Design review of a minibinder against a bacterial alkyl sulfatase dimerisation domain-containing protein

A methionine lay exposed on a helix of the target, a bacterial alkyl sulfatase dimerisation domain-containing protein. With nearby leucines it formed a nonpolar patch, bordered by arginines, a glutamate and an asparagine. A 69-residue minibinder laid its second helix across this site, and changes were tried step by step on the template, meaning the best design so far. All structures were predicted, and every outcome was computed from them rather than measured.

Target sequence: MEFYGTVAWEVRAIYENYAGWFDGNPSNLFPLSGNDRAARIIELAGGRDQVLLRARRAVVNKDFQWAAELTDYVLAIDGGNVEAKRLKATALMELGERQISAIARNYYLSAARYLLRELPAQ

Starting binder sequence: GYEEAVRRYEAERARYRREVAELDAEIERLERESSDEAYQRLVIVRDQRDNAQANERLAEVKLALLRSQ

1. D47E lengthened the binder's Asp47, which only grazed target Ala102 at one end of the interface. Predicted affinity stayed about the same, and the starting design remained the template. Glu47 found no lasting partner on the target, so this position probably lay too far out for a longer acid to matter.

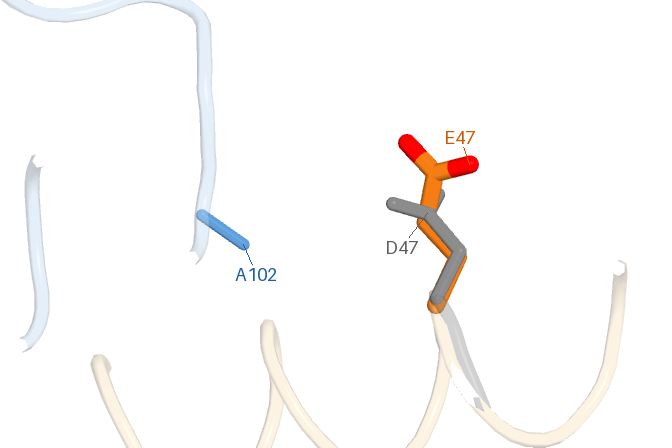
D47E beside target Ala102, with the old side chain in gray, the new one in orange and the target in blue. Each close-up shows one of several predicted models, with close polar atoms joined by dashes; only those that persist from model to model count as bonds in the text.

2. K62R exchanged one positive side chain for another at binder Lys62, which had made marginal contact with target Met93. Predicted affinity was higher, and the change entered the template. Arg62 was still only at the fringe of Met93, while binder Arg57 now rested against target Asn106. The benefit may have been indirect, since the contacts at position 62 did not explain it.

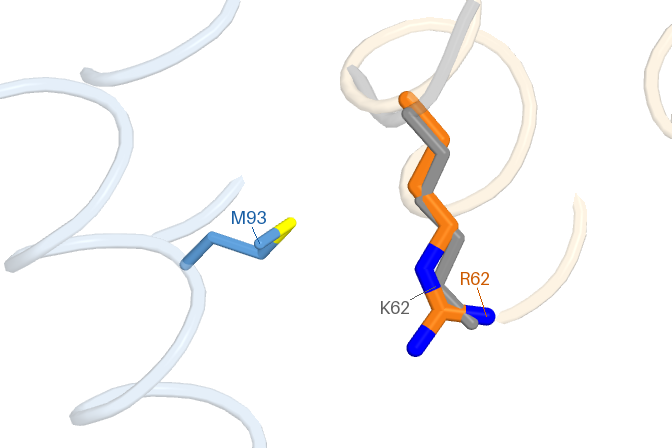
K62R shown with target Met93.

3. N51Q added a methylene to binder Asn51, which had leaned on target Ala102. The variant had higher predicted affinity and became the template. Gln51 kept the Ala102 contact and formed hydrogen bonds to target Arg105 and the backbone of Ile100, although binder Arg57 lost some packing against target Leu109. The extra length probably brought the amide within reach of these polar partners.

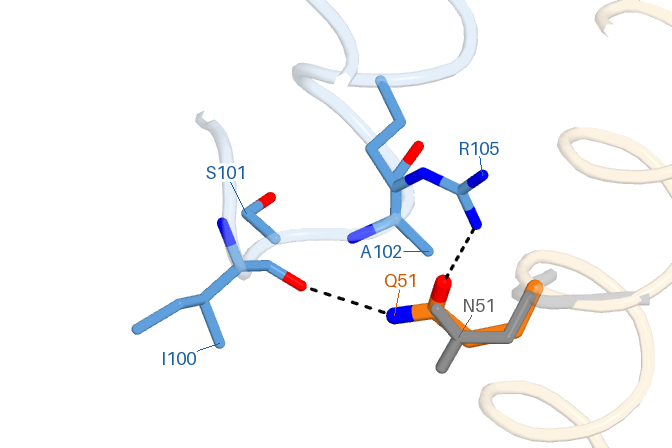
N51Q among target Ile100, Ser101, Ala102 and Arg105.

4. R57E and L58Q were made together. Binder Arg57 had hydrogen-bonded to target Asn106 and Ser110, close to the like charge of Arg113, and binder Leu58 had covered target Met93, Glu97 and Leu109. Predicted affinity came out far lower, and the pair was dropped. Glu57 formed a salt bridge with Arg113, and Gln58 hydrogen-bonded to target Glu97 and Arg105. However, the hydrogen bonds of Arg57 disappeared, as did the Met93 contact at position 58 and the backbone bonds from binder Asp50 and Ala54 to Asn106. The new polar pairings apparently could not repay those losses, though neither change could be blamed alone.

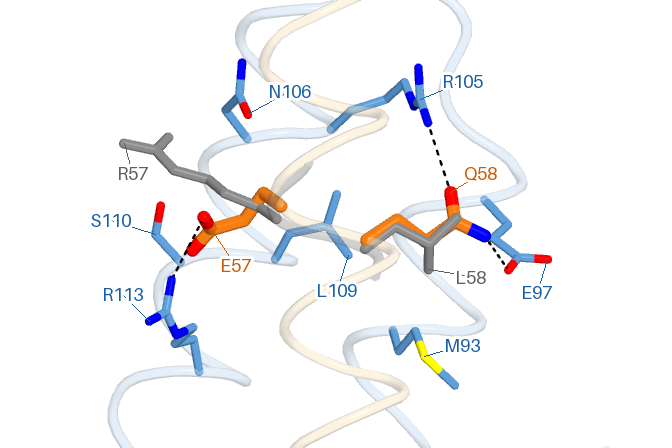
R57E and L58Q with target Met93, Glu97, Arg105, Asn106, Leu109, Ser110 and Arg113.

5. A54W put a large indole at binder Ala54, which had sat against target Arg105 while its backbone hydrogen-bonded to Asn106. The result was a much lower predicted affinity, so alanine stayed. The binder could no longer be placed reliably on the target. The helix probably approached too closely here to leave room for tryptophan.

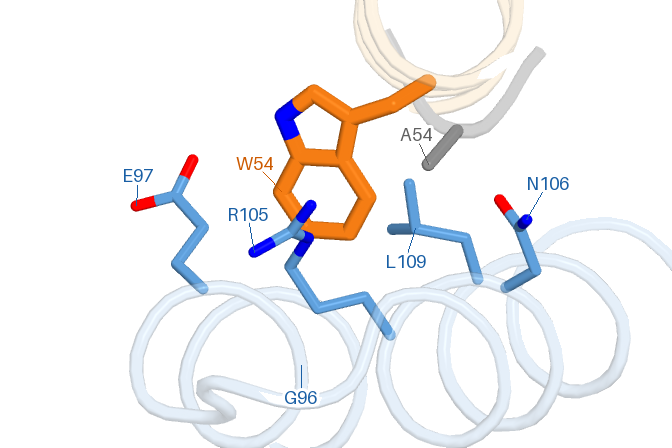
A54W near target Gly96, Glu97, Arg105, Asn106 and Leu109.

6. E60Y replaced binder Glu60, which had lain along target Arg113 and formed a salt bridge with it. Predicted affinity was far lower than the template's, and the change was discarded. No dependable binding arrangement emerged. A likely cause was the loss of a negative charge where binder Arg57 and target Arg113 came close together, although the bulk of the ring may also have mattered.

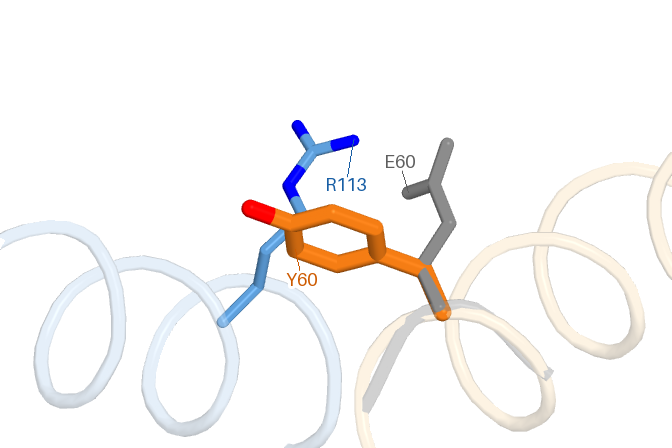
E60Y overlaid on the template's pose, beside target Arg113.

7. L58E introduced an acid at binder Leu58, whose side chain had nestled among target Met93, Glu97 and Leu109. This left predicted affinity much lower, and leucine was retained. The binder's position became uncertain. Glutamate would have placed a carboxylate against nonpolar side chains and near the like charge of Glu97, plausibly adding repulsion to the cost of shedding water.

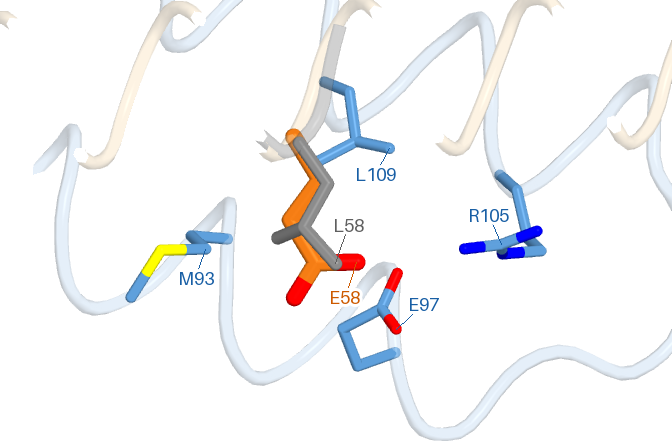
L58E superimposed on the template's pose, with target Met93, Glu97, Arg105 and Leu109.

8. N55Y and L65H altered binder Asn55, a hydrogen-bond partner of target Arg105, and binder Leu65, which had touched target Met93 and Leu116. Together they gave far lower predicted affinity, and neither was kept. The modelled complex was too uncertain to show new contacts. Tyrosine may have disrupted the Arg105 bond, or the more polar histidine may have suited the nonpolar patch poorly, but this step could not separate the two.

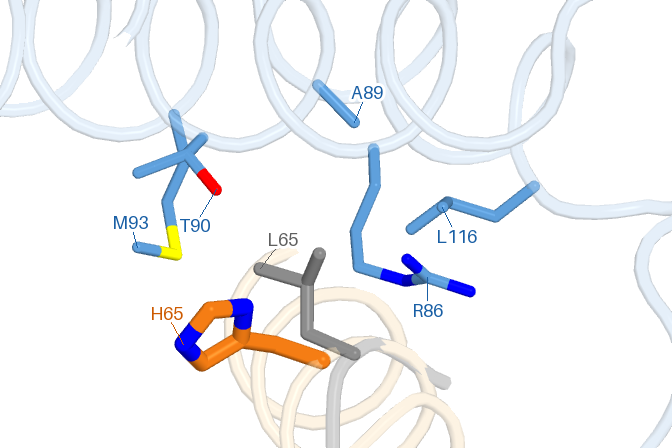
L65H laid onto the template's pose, near target Arg86, Ala89, Thr90, Met93 and Leu116.

9. R57Y and A64E changed binder Arg57, with its hydrogen bonds to target Asn106 and Ser110, and binder Ala64, which had faced target Leu116. Predicted affinity was sharply lower, leaving the template as it was. The variant had no well-defined placement. Losing the arginine's bonds and setting a charge against a leucine were both plausible costs.

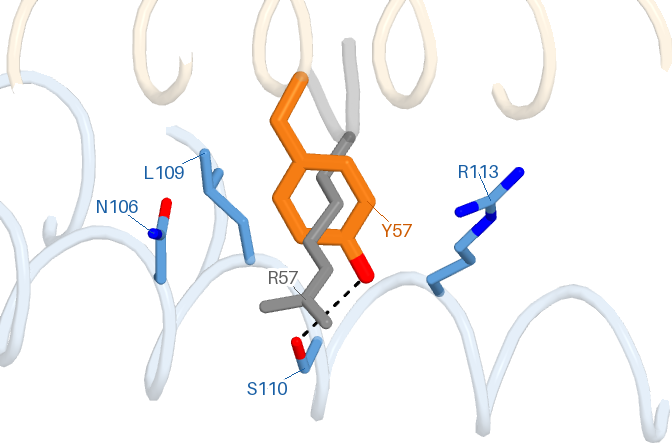
R57Y with target Asn106, Leu109, Ser110 and Arg113.

10. V61R and Q69L replaced binder Val61, which had fitted between target Met93, Ala112 and Arg113, and the binder's terminal Gln69, which had brushed target Gln122. For this pair, predicted affinity was far lower, and both were set aside. No trustworthy complex was obtained. Arg61 seemed the likelier cause, since it brought a long, positive side chain into a snug space beside Arg113, but it was not tested alone.

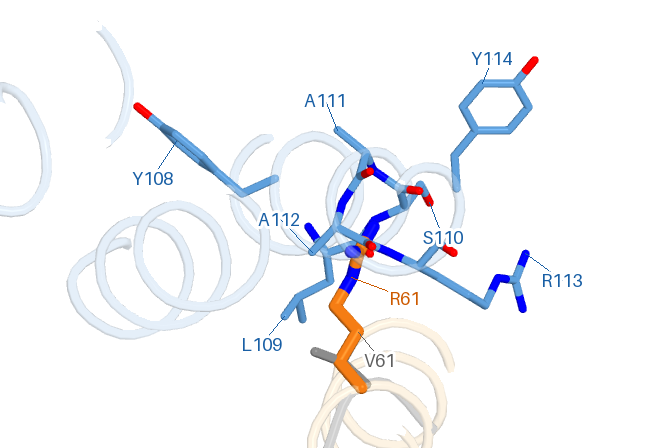
V61R overlaid on the template's pose, along target residues including Leu109, Ala112 and Arg113.

11. Q51M substituted a nonpolar side chain of similar length for binder Gln51, which had touched target Ala102 and hydrogen-bonded to Arg105 and the Ile100 backbone. Much lower predicted affinity followed, and glutamine stayed. How the variant would dock was unclear. Since asparagine had been tolerated here without those hydrogen bonds, their loss was probably only part of the explanation, and methionine may also have been a poor match for the polar surroundings.

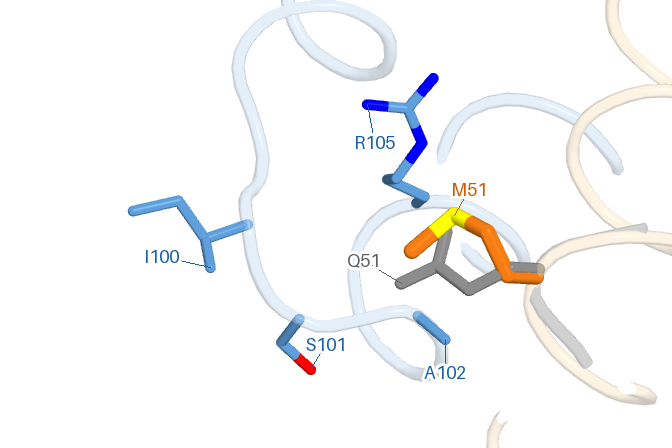
Q51M beside target Ile100, Ser101, Ala102 and Arg105.

12. L58P placed proline at binder Leu58, in the stretch of helix facing target Met93, Glu97 and Leu109. The variant's predicted affinity was far lower, and it was not carried forward. Its binding mode was unresolved. Proline lacks the backbone NH needed for a helical hydrogen bond, so it probably distorted the helix as well as removing leucine's packing.

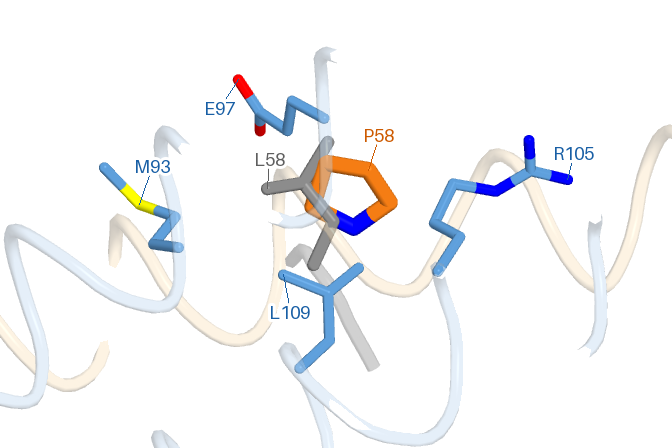
L58P facing target Met93, Glu97, Arg105 and Leu109.

13. V61A trimmed binder Val61, whose branched side chain had met target Met93, Ala112 and Arg113. Predicted affinity ended up much lower, so the template kept valine. The binder had no convincing position on the target. Because alanine generally favors helices and adds no charge, the most likely cause was lost nonpolar packing at the center of the interface.

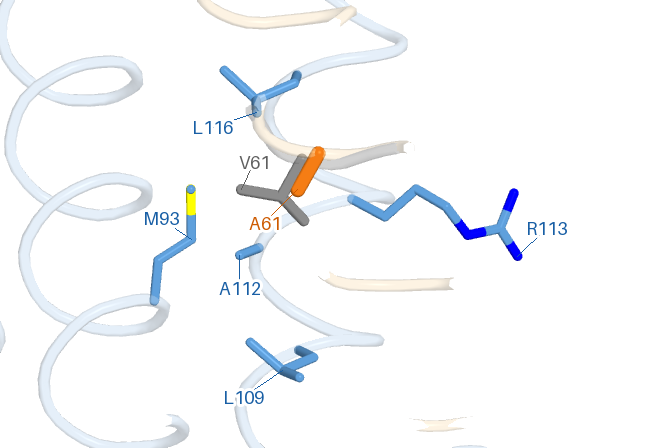
V61A among target Met93, Leu109, Ala112, Arg113 and Leu116.

14. A64G removed the methyl group with which binder Ala64 had touched target Leu116. With glycine, predicted affinity was far lower, and the change was rejected. New contacts could not be assigned reliably. Glycine probably both gave up the nonpolar contact and made this part of the helix more flexible.

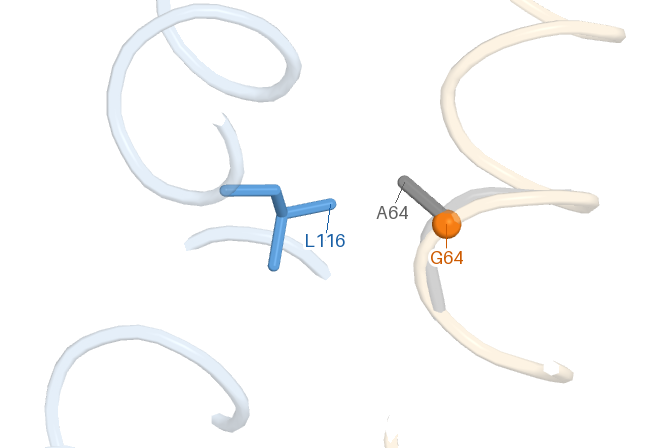
A64G superimposed on the template's pose, next to target Leu116.

15. S68H enlarged binder Ser68, which had hydrogen-bonded to target Arg86 through both its side chain and its backbone. Predicted affinity was essentially unchanged, and serine remained. His68 kept the backbone bond and lost the side-chain one, while reaching target Leu119 and hydrogen-bonding to the backbone of Pro120. The gains and the loss appeared to cancel.

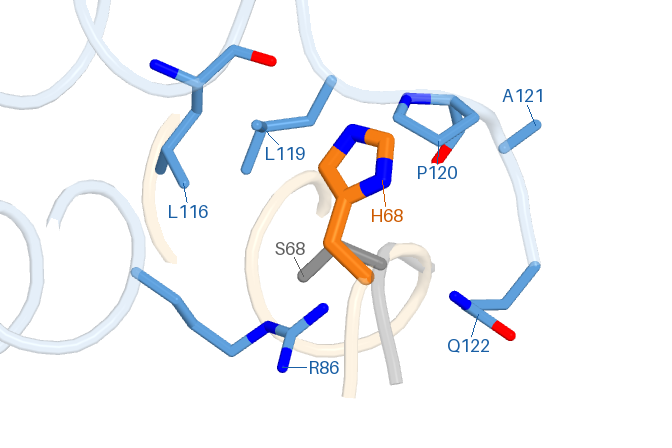
S68H with target residues including Arg86, Leu119 and Pro120.

16. R57Y and L58A replaced binder Arg57, the partner of target Asn106 and Ser110, and binder Leu58, which had lain over target Met93, Glu97 and Leu109. Predicted affinity was lower, and the template stood. Tyr57 leaned on target Arg113 without the former hydrogen bonds, and Ala58 reached only Leu109. Binder Val61 and Arg62 gained packing against target Leu116 and Met93 respectively, while binder Ser68 lost its backbone bond to target Arg86. The added packing may have cushioned the losses. The decline was milder than in step 9, which shared R57Y, suggesting that A64E had contributed there.

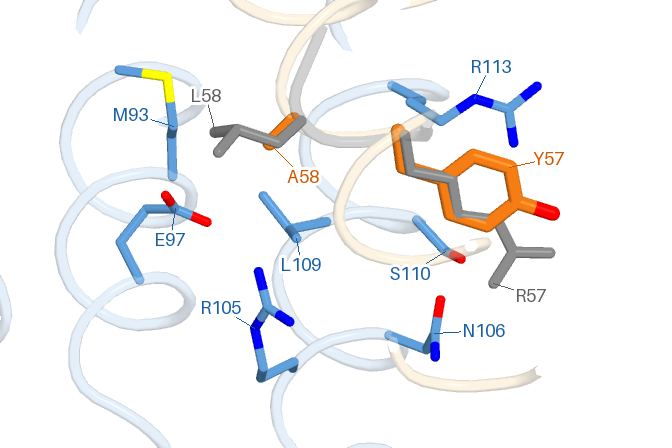
R57Y and L58A with target residues including Met93, Glu97, Asn106, Leu109, Ser110 and Arg113.

17. A64L and R67Y changed binder Ala64, which had rested on target Leu116, and binder Arg67, which had shared a backbone-to-backbone hydrogen bond with target Gln122. The pair gave higher predicted affinity, and both were adopted. Leu64 packed against target Arg113 as well as Leu116, whereas Tyr67 only skimmed Gln122. Binder Glu60 gained a salt bridge with target Arg117, and binder Ser68 lost its backbone bond to target Arg86. Fuller nonpolar packing at position 64 would fit the glycine and glutamate results, although a contribution from Tyr67 could not be excluded.

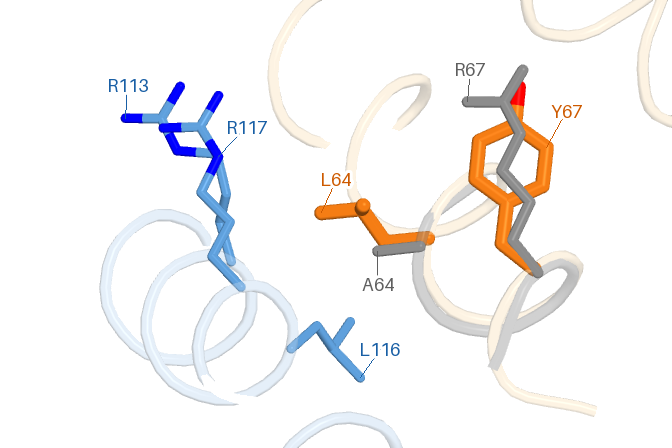
A64L and R67Y with target Arg113, Leu116 and Arg117.

The best design overall came from step 17. It carried N51Q, K62R, A64L and R67Y, and its predicted affinity was far higher than that of the starting binder, with a confidently modelled interface.

Final binder sequence: GYEEAVRRYEAERARYRREVAELDAEIERLERESSDEAYQRLVIVRDQRDQAQANERLAEVRLLLLYSQ

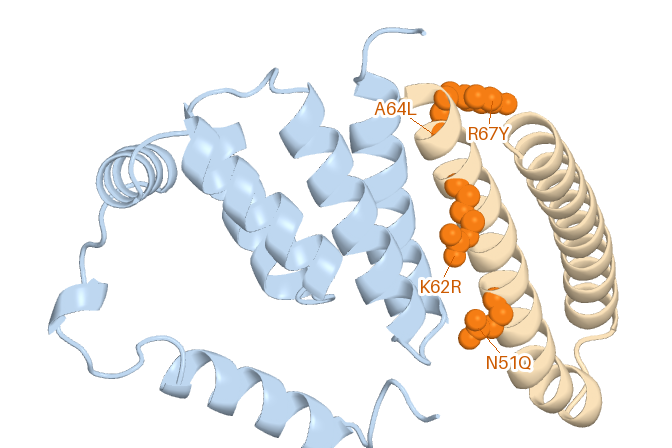
The whole final complex, with the target in pale blue, the binder in pale orange and the side chains changed from the start as orange spheres.

The predictions favored an unbroken helix with a nonpolar face over target Met93, Leu109, Ala112 and Leu116. Binder Leu58 and Val61 formed the center of that face, and single changes at either gave far lower predicted affinity. Leu64 and Leu65 extended it, though the evidence for leucine at those positions came from paired changes.

Around this face, the predictions favored polar side chains matched to the target's rim. On the binder, these were glutamine at 51 for target Arg105 and the Ile100 backbone, and glutamate at 60 for target Arg113 and Arg117. Binder Asn55, bonded to target Arg105, and binder Arg57, bonded to target Asn106 and Ser110, also appeared worth keeping, though neither was changed alone. Small alanine suited position 54, where the binder's backbone met target Asn106, and arginine was preferred to lysine at 62. Positions 47 and 68 tolerated the changes tried, without gain. The predictions argued against a bulky ring at 54, replacing the amide at 51 or the acid at 60 with a less polar group, charged or smaller side chains on the nonpolar face, and proline or glycine within the binding helix.